Researcher: A lone glutamate sits beside a run of helical leucines at this site on MESH1, guanosine-3',5'-bis(diphosphate) 3'-pyrophosphohydrolase. The design facing it is a 75-residue minibinder.

Target sequence: MSSDSVLLLETAHFAAEKHKNQRRKDPEGTPYINHPIGVARILSHEGGVTDIEVLQAALLHDTVEDTDTSFAELEAAFGPKVARIVREVTDDKTLAKQERKRQQVEHAPHCSHQAKLVKLADKLYNLRDLNRCTPTGECFCGY

Starting binder: SAQMARLRRRAAADLQLALQKWGSVRGVRRATVRVRDGLFNARLVDNRGNVYLFEDYDSTGDLYEDAMDFLDRNQ

A model of the two together, with the target as the first chain:
């Protein structure tokens, strides 16, 4: 039986180990783990999100895309709901822009509400990175 | 939801700042972003007074990319 704080720490530790050799593309080479932690922080601190599975998914949302982590590994460690949110966020990133616009016009959305929260917080984090860069070209935030 | 609406408002504000900052290098005088029906909508006015609309985006990243690509092609 685990409290939410234990679950968050275990999840953050897993993500930090997976991203340990990865860096943001900023001039300072910020450790990549700052991104998923920042996304989870936006959800909880600014969004008022208390759903532990959303916060865990935010911490893990780039592990399959950017590391050797599999969805099966995530499911074994964190359960099927967390793994499903991460899969939805990861699959959406692979869609072409025009396909995303086409799907939003259709009656049935392809992402859960939980995945939409993670996606929005991820984009908000990246906008803030972009807004920290100077127009003189000293920072490439990957937008 | 209230959570989603709050985050969308904050994302719209930050998207507006990004379009203003990086658009100004590309001849944009003013950018505004609004959320309508859960979708992002941007209005850009260039230094010549031309108005460009980027409507009904569910992704701030897609809107930003389209706007910058458009400005780069039309400079």
């Amino acid at each position: 039986m685990s409290s939410d704080s234990v679950l968050l720490l275990e999840t953050a530790h897993f993500a930090a180990e997976k991203h340990k050799n990865q860096r943001r593309k900023d001039p300072e080479g910020t450790p990549y783990i700052n991104h998923p932690i920042g996304v989870a922080r936006i959800l909880s601190h600014e969004g008022g999100v208390t759903d532990i599975e959303v916060l865990q998914a935010a911490l893990l949302h780039d592990t399959v895309e950017d590391t050797d982590t599999s969805f099966a590994e995530l499911e074994a460690a964190f359960g099927p709901k967390v793994a499903r949110i991460v899969r939805e966020v990861t699959d959406d990133k692979t869609l072409a822009k025009q396909e995303r616009k086409r799907q939003q016009v259709e009656h049935a959305p392809h992402c859960s509400h939980q995945a939409k929260l993670v996606k929005l917080a991820d984009k908000l984090y990246n906008l803030r990175d972009l807004n920290r860069c100077t127009p003189t070209g000293e920072c490439f935030c990957g937008y | 939801s209230a959570q989603m609406a709050r985050l969308r408002r904050r994302a719209a504000a930050d998207l507006q700042l990004a379009l203003q900052k990086w658009g100004s290098v590309r001849g944009v005088r003013r950018a505004t972003v609004r959320v309508r029906d859960g979708l992002f909508n941007a209005r850009l006015v260039d230094n010549r007074g031309n108005v460009y609309l980027f409507e009904d985006y569910d992704s701030t990243g897609d809107l930003y990319e389209d706007a910058m690509d458009f400005l780069d092609r039309n400079q």

Modeller: All structures here are predicted, and the binding outcomes are computed from them rather than measured. Each round mutates the parent sequence, the best binder so far, and is compared with it.

Researcher: Explain how R10F+Y57S+D62K changes binding.

Modeller: It erodes predicted binding. Binder F10 still lies against target E46 but cannot form arginine's salt bridge. Binder D62 touches target K97 and pairs with R100, whereas lysine holds neither, plausibly through charge repulsion. Y57S removes only glancing contacts with target K101 and Q104. No single mutation can be blamed.

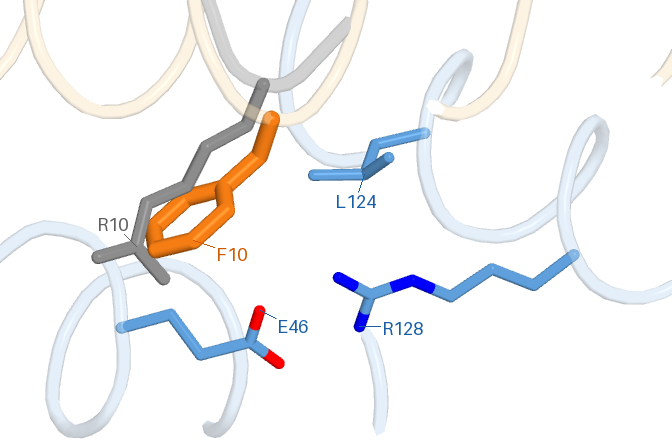
R10F near target E46, L124 and R128, with the old side chain gray, the new one orange and target residues blue. In every panel, a dashed line is a polar contact in that particular model; the description keeps to bonds found in a majority of the models.

Researcher: Would L7H+A11Q+V25I disrupt binding?

Modeller: Yes, severely in the prediction, which finds no reliable placement for the binder. In the parent sequence, L7 rests on target E46, G47 and L120, A11 grazes the target's leucines, and V25 meets target P135. Polar side chains at 7 and 11 may suit this greasy surface poorly, though the effects aren't separated.

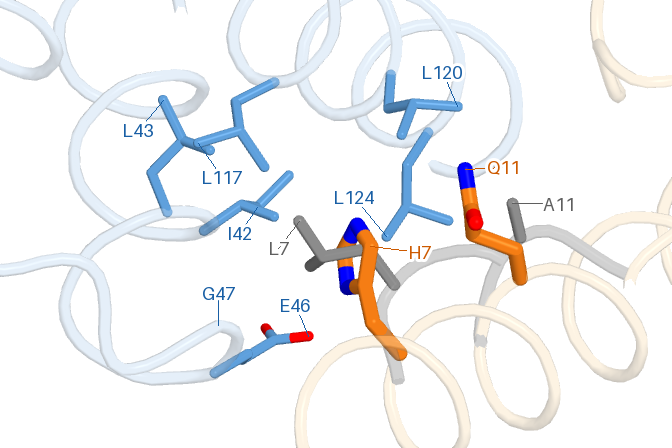
L7H and A11Q near target E46, G47, L117, L120 and L124.

Researcher: I'm tempted to drop M4Q+R6L+E65V. Would I miss a better binder?

Modeller: No, drop it; predicted binding declines. Binder Q4 keeps methionine's contacts and adds a hydrogen bond to target H113. However, R6L loses a hydrogen bond to the target's G47 backbone, and E65V loses a salt bridge to target K97. Those losses may outweigh the gain.

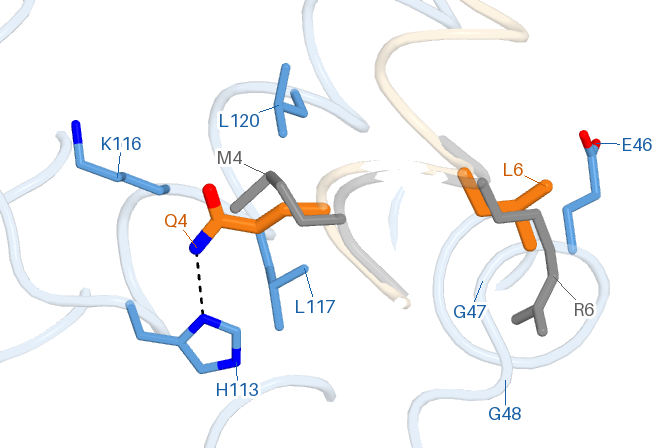
M4Q and R6L near target G47, H113, K116 and L117.

Researcher: How would you describe the impact of R10G?

Modeller: Negative, most likely, by the prediction. The packing and salt bridge with target E46 disappear, and glycine only skims target L124. The cost could come from losing a long side chain or from glycine loosening the binder's first helix, so the charge alone may not explain it.

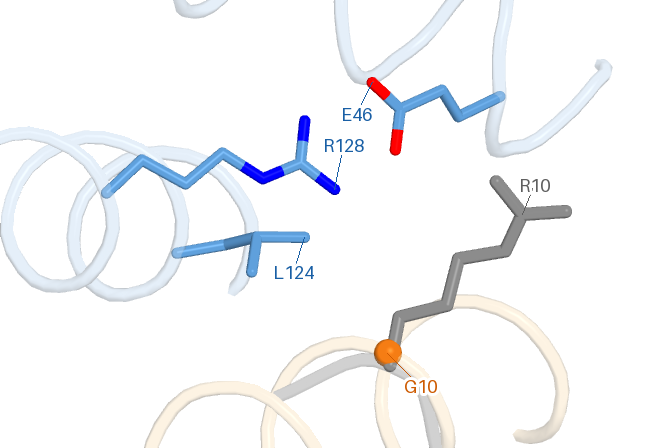
R10G near target E46, L124 and R128.

Researcher: Briefly, how does Q3D change binding?

Modeller: It weakens modelled binding. Binder Q3 touches target G48 and V49 and hydrogen-bonds to the G48 backbone. Aspartate retains only the V49 contact, perhaps because it is too short to fit well against that loop.

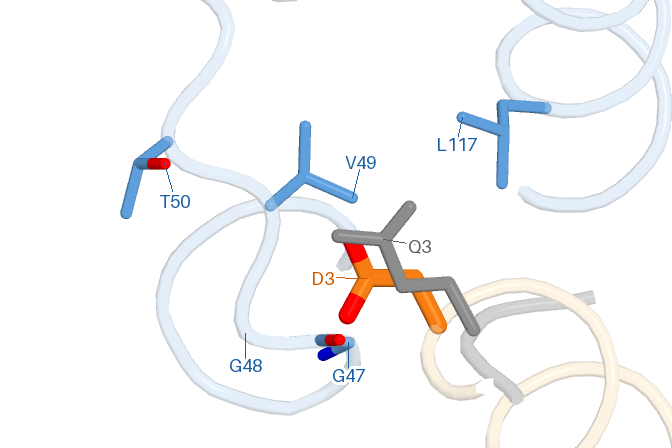
Q3D beside target G47, G48 and V49.

Researcher: Would Y64F disrupt binding?

Modeller: No, predicted binding looks undisturbed, and the parent sequence stays. The ring still leans on target L130 and also meets Y143, which suggests that tyrosine's hydroxyl contributes little here.

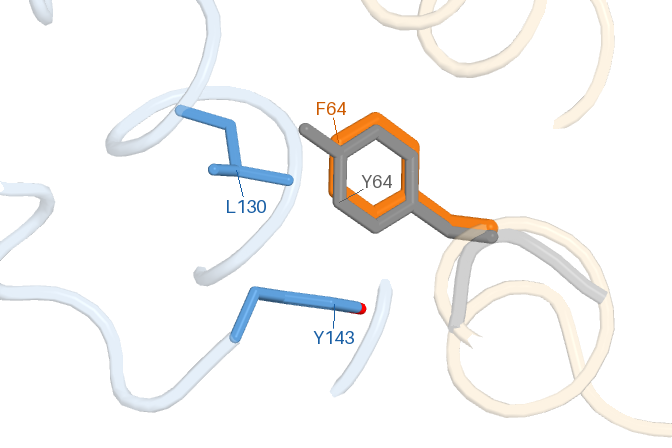
Y64F with target L130 and Y143.

Researcher: If I drop L39M from the panel, do I miss a better binder?

Modeller: No, it is predicted to bind about the same. Binder L39, on the second strand, only brushes target Q104, and methionine finds no lasting contact, so there seems little to lose.

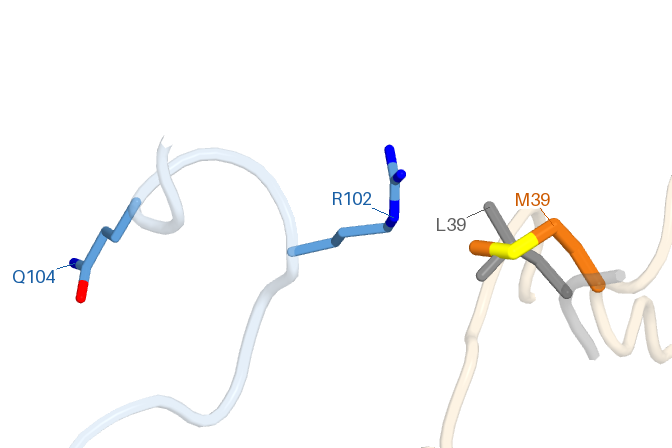
L39M near target R102 and Q104.

Researcher: What is the impact of D62T?

Modeller: It is expected to be negative. Threonine, in the binder's second helix, gives up the contact with target K97 and the salt bridge with R100. Binder E65 and D66 also lose their bridges to K97. Aspartate probably helps hold this acidic stretch against the target's basic patch.

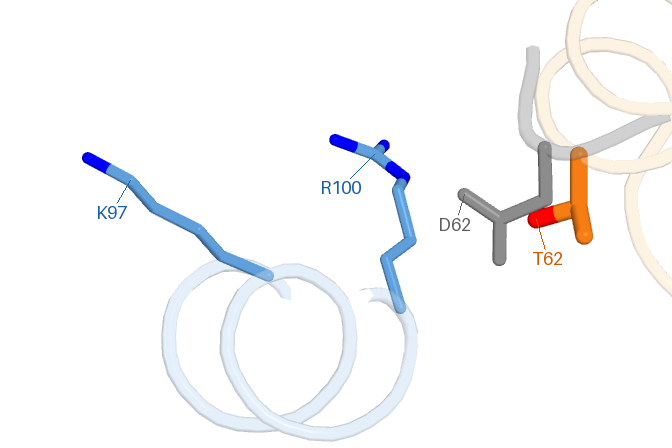
D62T facing target K97 and R100.

Researcher: What does L7R do to binding?

Modeller: It sharply erodes predicted binding, leaving no trustworthy bound arrangement. Leucine fits between target E46, G47 and L120. Arginine might seem a partner for that glutamate, but the space probably needs a compact, nonpolar side chain.

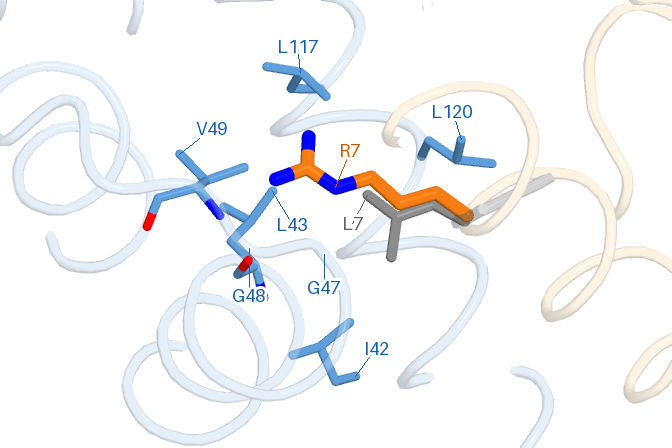
L7R laid onto the earlier design's pose, near target I42, L43, G47, L117 and L120.

Researcher: Would L17A disrupt binding?

Modeller: Yes, computed binding suffers. Both leucine and alanine at this first-helix position make only marginal contact with target N131, so the contacts don't explain the decline.

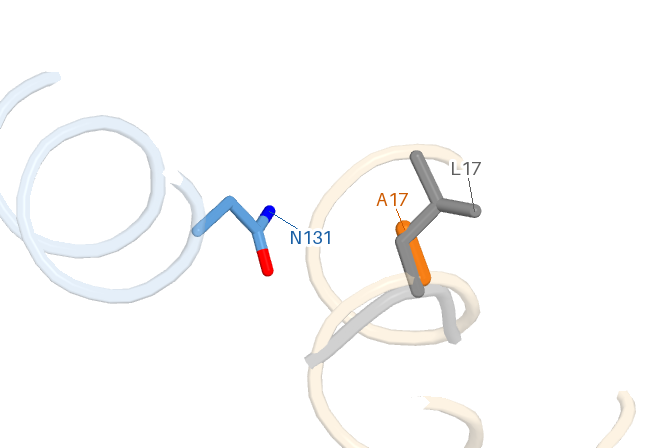
L17A beside target N131.

Researcher: I'm tempted to drop M4L+W22Y+Y64F. Would that mean missing a better binder?

Modeller: Yes, keep it; it is predicted to bind better and becomes the parent sequence. Binder L4 keeps the contacts with target H113, K116 and L117. Binder Y22 retains the hydrogen bond to the target's L130 backbone and the packing on L130 and P135, though not on C133 and T134. Binder F64 stays on L130 too. Elsewhere, binder S1, R8 and L17 settle against target H113, L120 and N131 respectively, while Q3 loses its packing on target G48. The first helix may sit better overall, but no one mutation earns the credit, and Y64F alone is neutral.

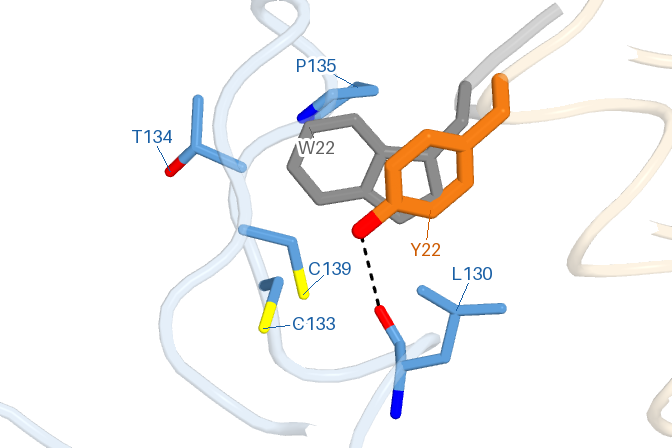
W22Y near target L130, C133, T134 and P135.

Researcher: How would you describe the impact of Q3T+L4W+R8I?

Modeller: Most likely negative, going by the model. Q3T shifts a hydrogen bond from the backbone of target G48 to that of G47, L4W trades target L117 for L120, and R8I nearly lets go of L120. Binder S1 also leaves target H113, and binder R10 approaches the like-charged target R128. The bulky tryptophan may displace the helix, but that isn't isolated.

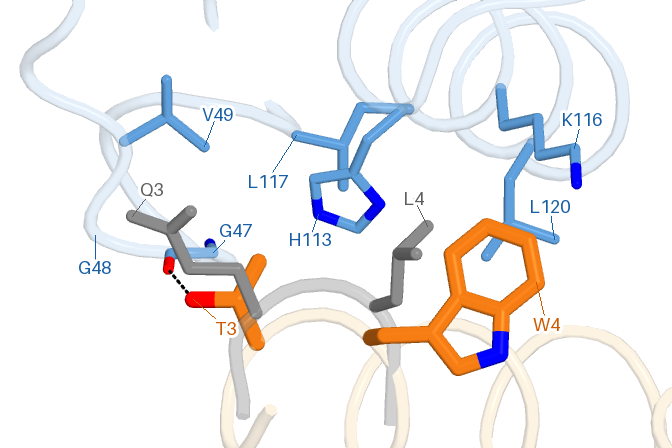
L4W and Q3T near target G47, G48, H113, L117 and L120.

Researcher: Explain briefly how F40L changes binding.

Modeller: It erodes predicted binding badly. Binder F40, on the second strand, just reaches target L120, and leucine makes no stable contact. Binder R8 and L39 also come off target L120 and Q104 respectively. Such modest losses hardly explain the drop; the ring may support the binder's own fold.

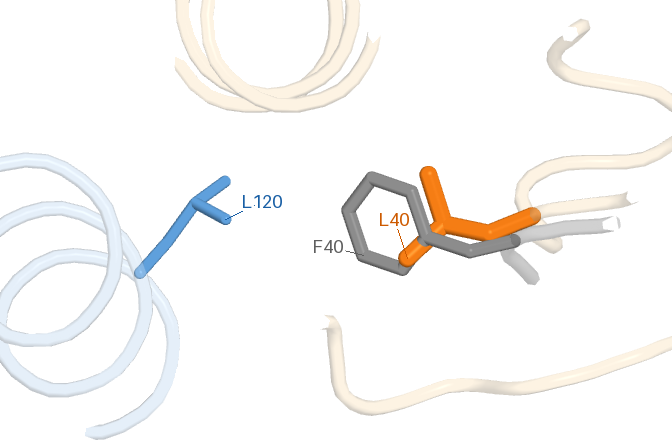
F40L near target L120.

Researcher: Would D14Q disrupt binding?

Modeller: No, it enhances predicted binding and joins the parent sequence. Binder Q14 gives up the salt bridge with target R128 but lies against that residue, still touching L124 and L127. It keeps the backbone hydrogen bond with target N131 and gains a further hydrogen bond to it. Binder Y57 also bonds to target K101. A longer, neutral amide may be easier than a charge to bury beside leucines.

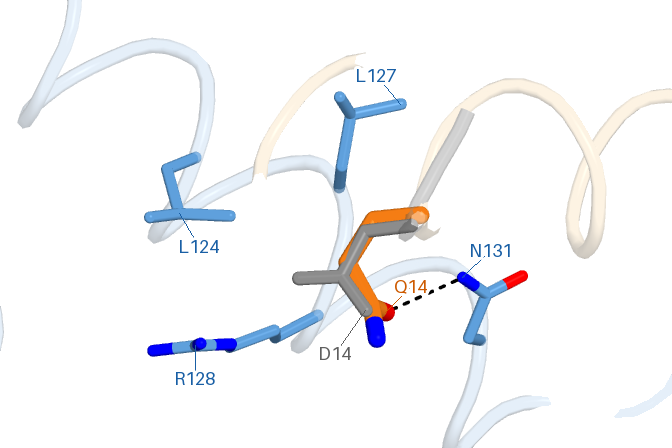
D14Q among target L124, L127, R128 and N131.

Researcher: Would dropping L7Y+A18V+Y57I cost me a better binder?

Modeller: No, drop it; predicted binding falls steeply, with no dependable complex. In the parent sequence, L7 nestles by target G47 and L120, A18 has a backbone hydrogen bond with target N131, and Y57 bonds to target K101. Crowding at position 7 would fit the histidine and arginine results, but the other mutations may contribute.

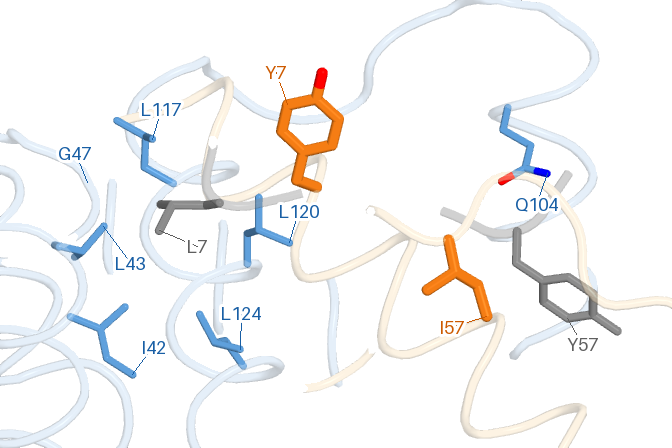
L7Y and Y57I laid onto the earlier design's pose, near target G47, Q104, L117 and L120.

Researcher: What impact does Q3E+L4I+R10L have?

Modeller: Negligible, most likely, in the prediction, so it isn't carried forward. Q3E loses the hydrogen bond to target G48, and R10L loses the bridge to target E46 while staying on L124. Meanwhile, binder I4 and F40 gain packing on target L120, binder L7 reaches target L117, and binder D58 pairs with target K119. These gains may offset the losses.

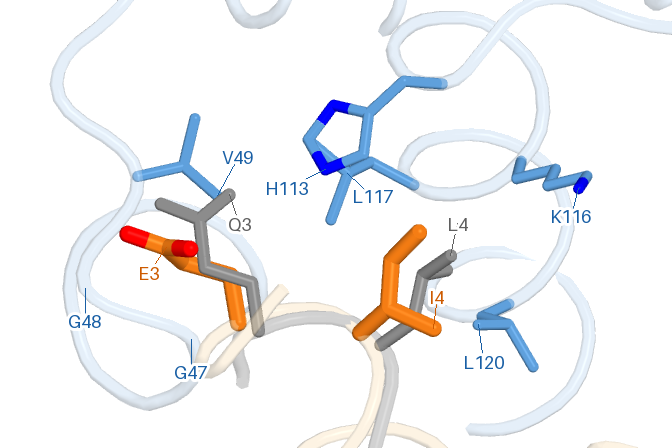
L4I and Q3E near target G48, V49, H113, L117 and L120.

Researcher: In short, how does G38I change binding?

Modeller: It boosts predicted binding and enters the parent sequence. Glycine in this binder loop has no persistent target contact, whereas isoleucine reaches target A108, C111, K116, K119 and L120. It appears to fill a vacant nonpolar patch, formed partly by the lysines' hydrocarbon stems. Binder L7 also exchanges target E46 and G47 for L117.

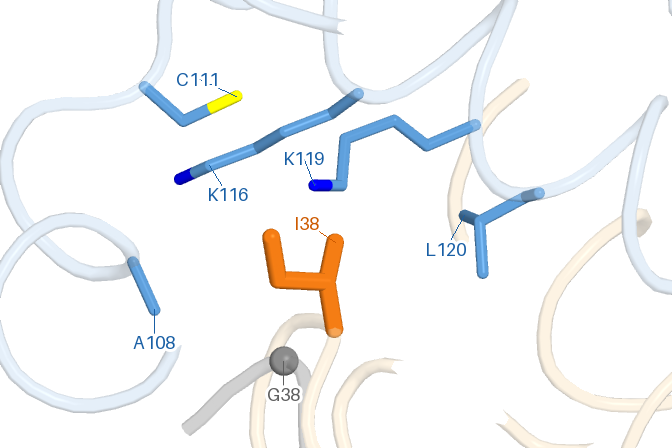
G38I, with the old binder laid onto the new pose, among target A108, C111, K116, K119 and L120.

Researcher: Would F64M disrupt binding?

Modeller: No, modelled binding looks undisturbed, and the parent sequence keeps F64. Methionine holds target L130 but loses F140. Binder Y22 loses hydrogen bonds to the target's C133 and T134 backbone, while binder E65 gains a bridge to target K97. Covering L130 may be this position's main job.

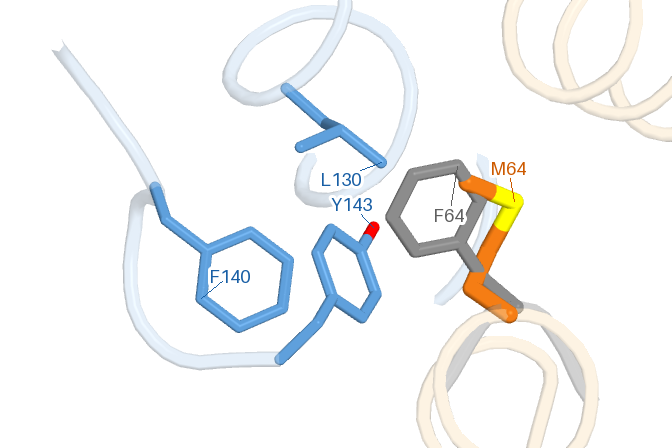
F64M near target L130, F140 and Y143.

Researcher: Which design is best overall?

Modeller: The one carrying M4L+D14Q+W22Y+G38I+Y64F. It is predicted to bind far better than the start, with a confidently modelled interface.

Final binder: SAQLARLRRRAAAQLQLALQKYGSVRGVRRATVRVRDILFNARLVDNRGNVYLFEDYDSTGDLFEDAMDFLDRNQ

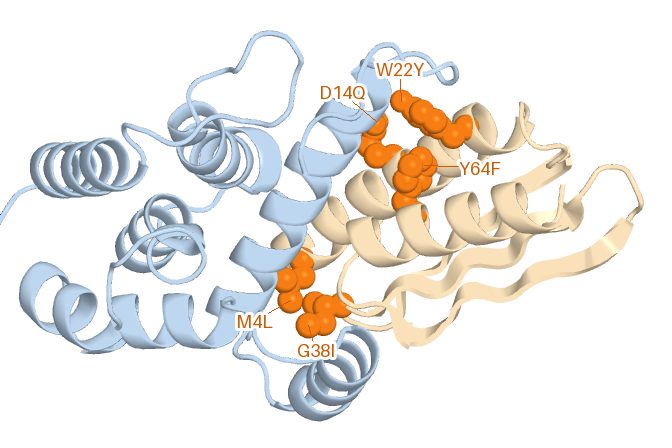
The whole final complex, with the target pale blue, the binder pale orange and side chains that differ from the start as orange spheres.

Researcher: So what does this target want from a binder?

Modeller: The predictions favor a helix laid along target L117, L120, L124 and L127, with leucine at binder position 7 and glutamine at 14 bonding to target N131. Beside it, they favor isoleucine at binder 38 to fill the patch by target A108, phenylalanine at binder 40, and aspartate at binder 62 facing target K97 and R100. Around target L130, the binder does well with a hydrogen-bonding aromatic at 22, while 64 accepts tyrosine, phenylalanine or methionine. A medium-sized nonpolar side chain suits binder position 4.

They disfavor charged or bulky replacements at binder position 7, shortening at 3, 17 or 40, glycine at 10, and removing the acid at 62. Salt bridges need judging individually: the one to target R128 can be traded for packing and a hydrogen bond, and the one to target E46 appears expendable when other contacts compensate.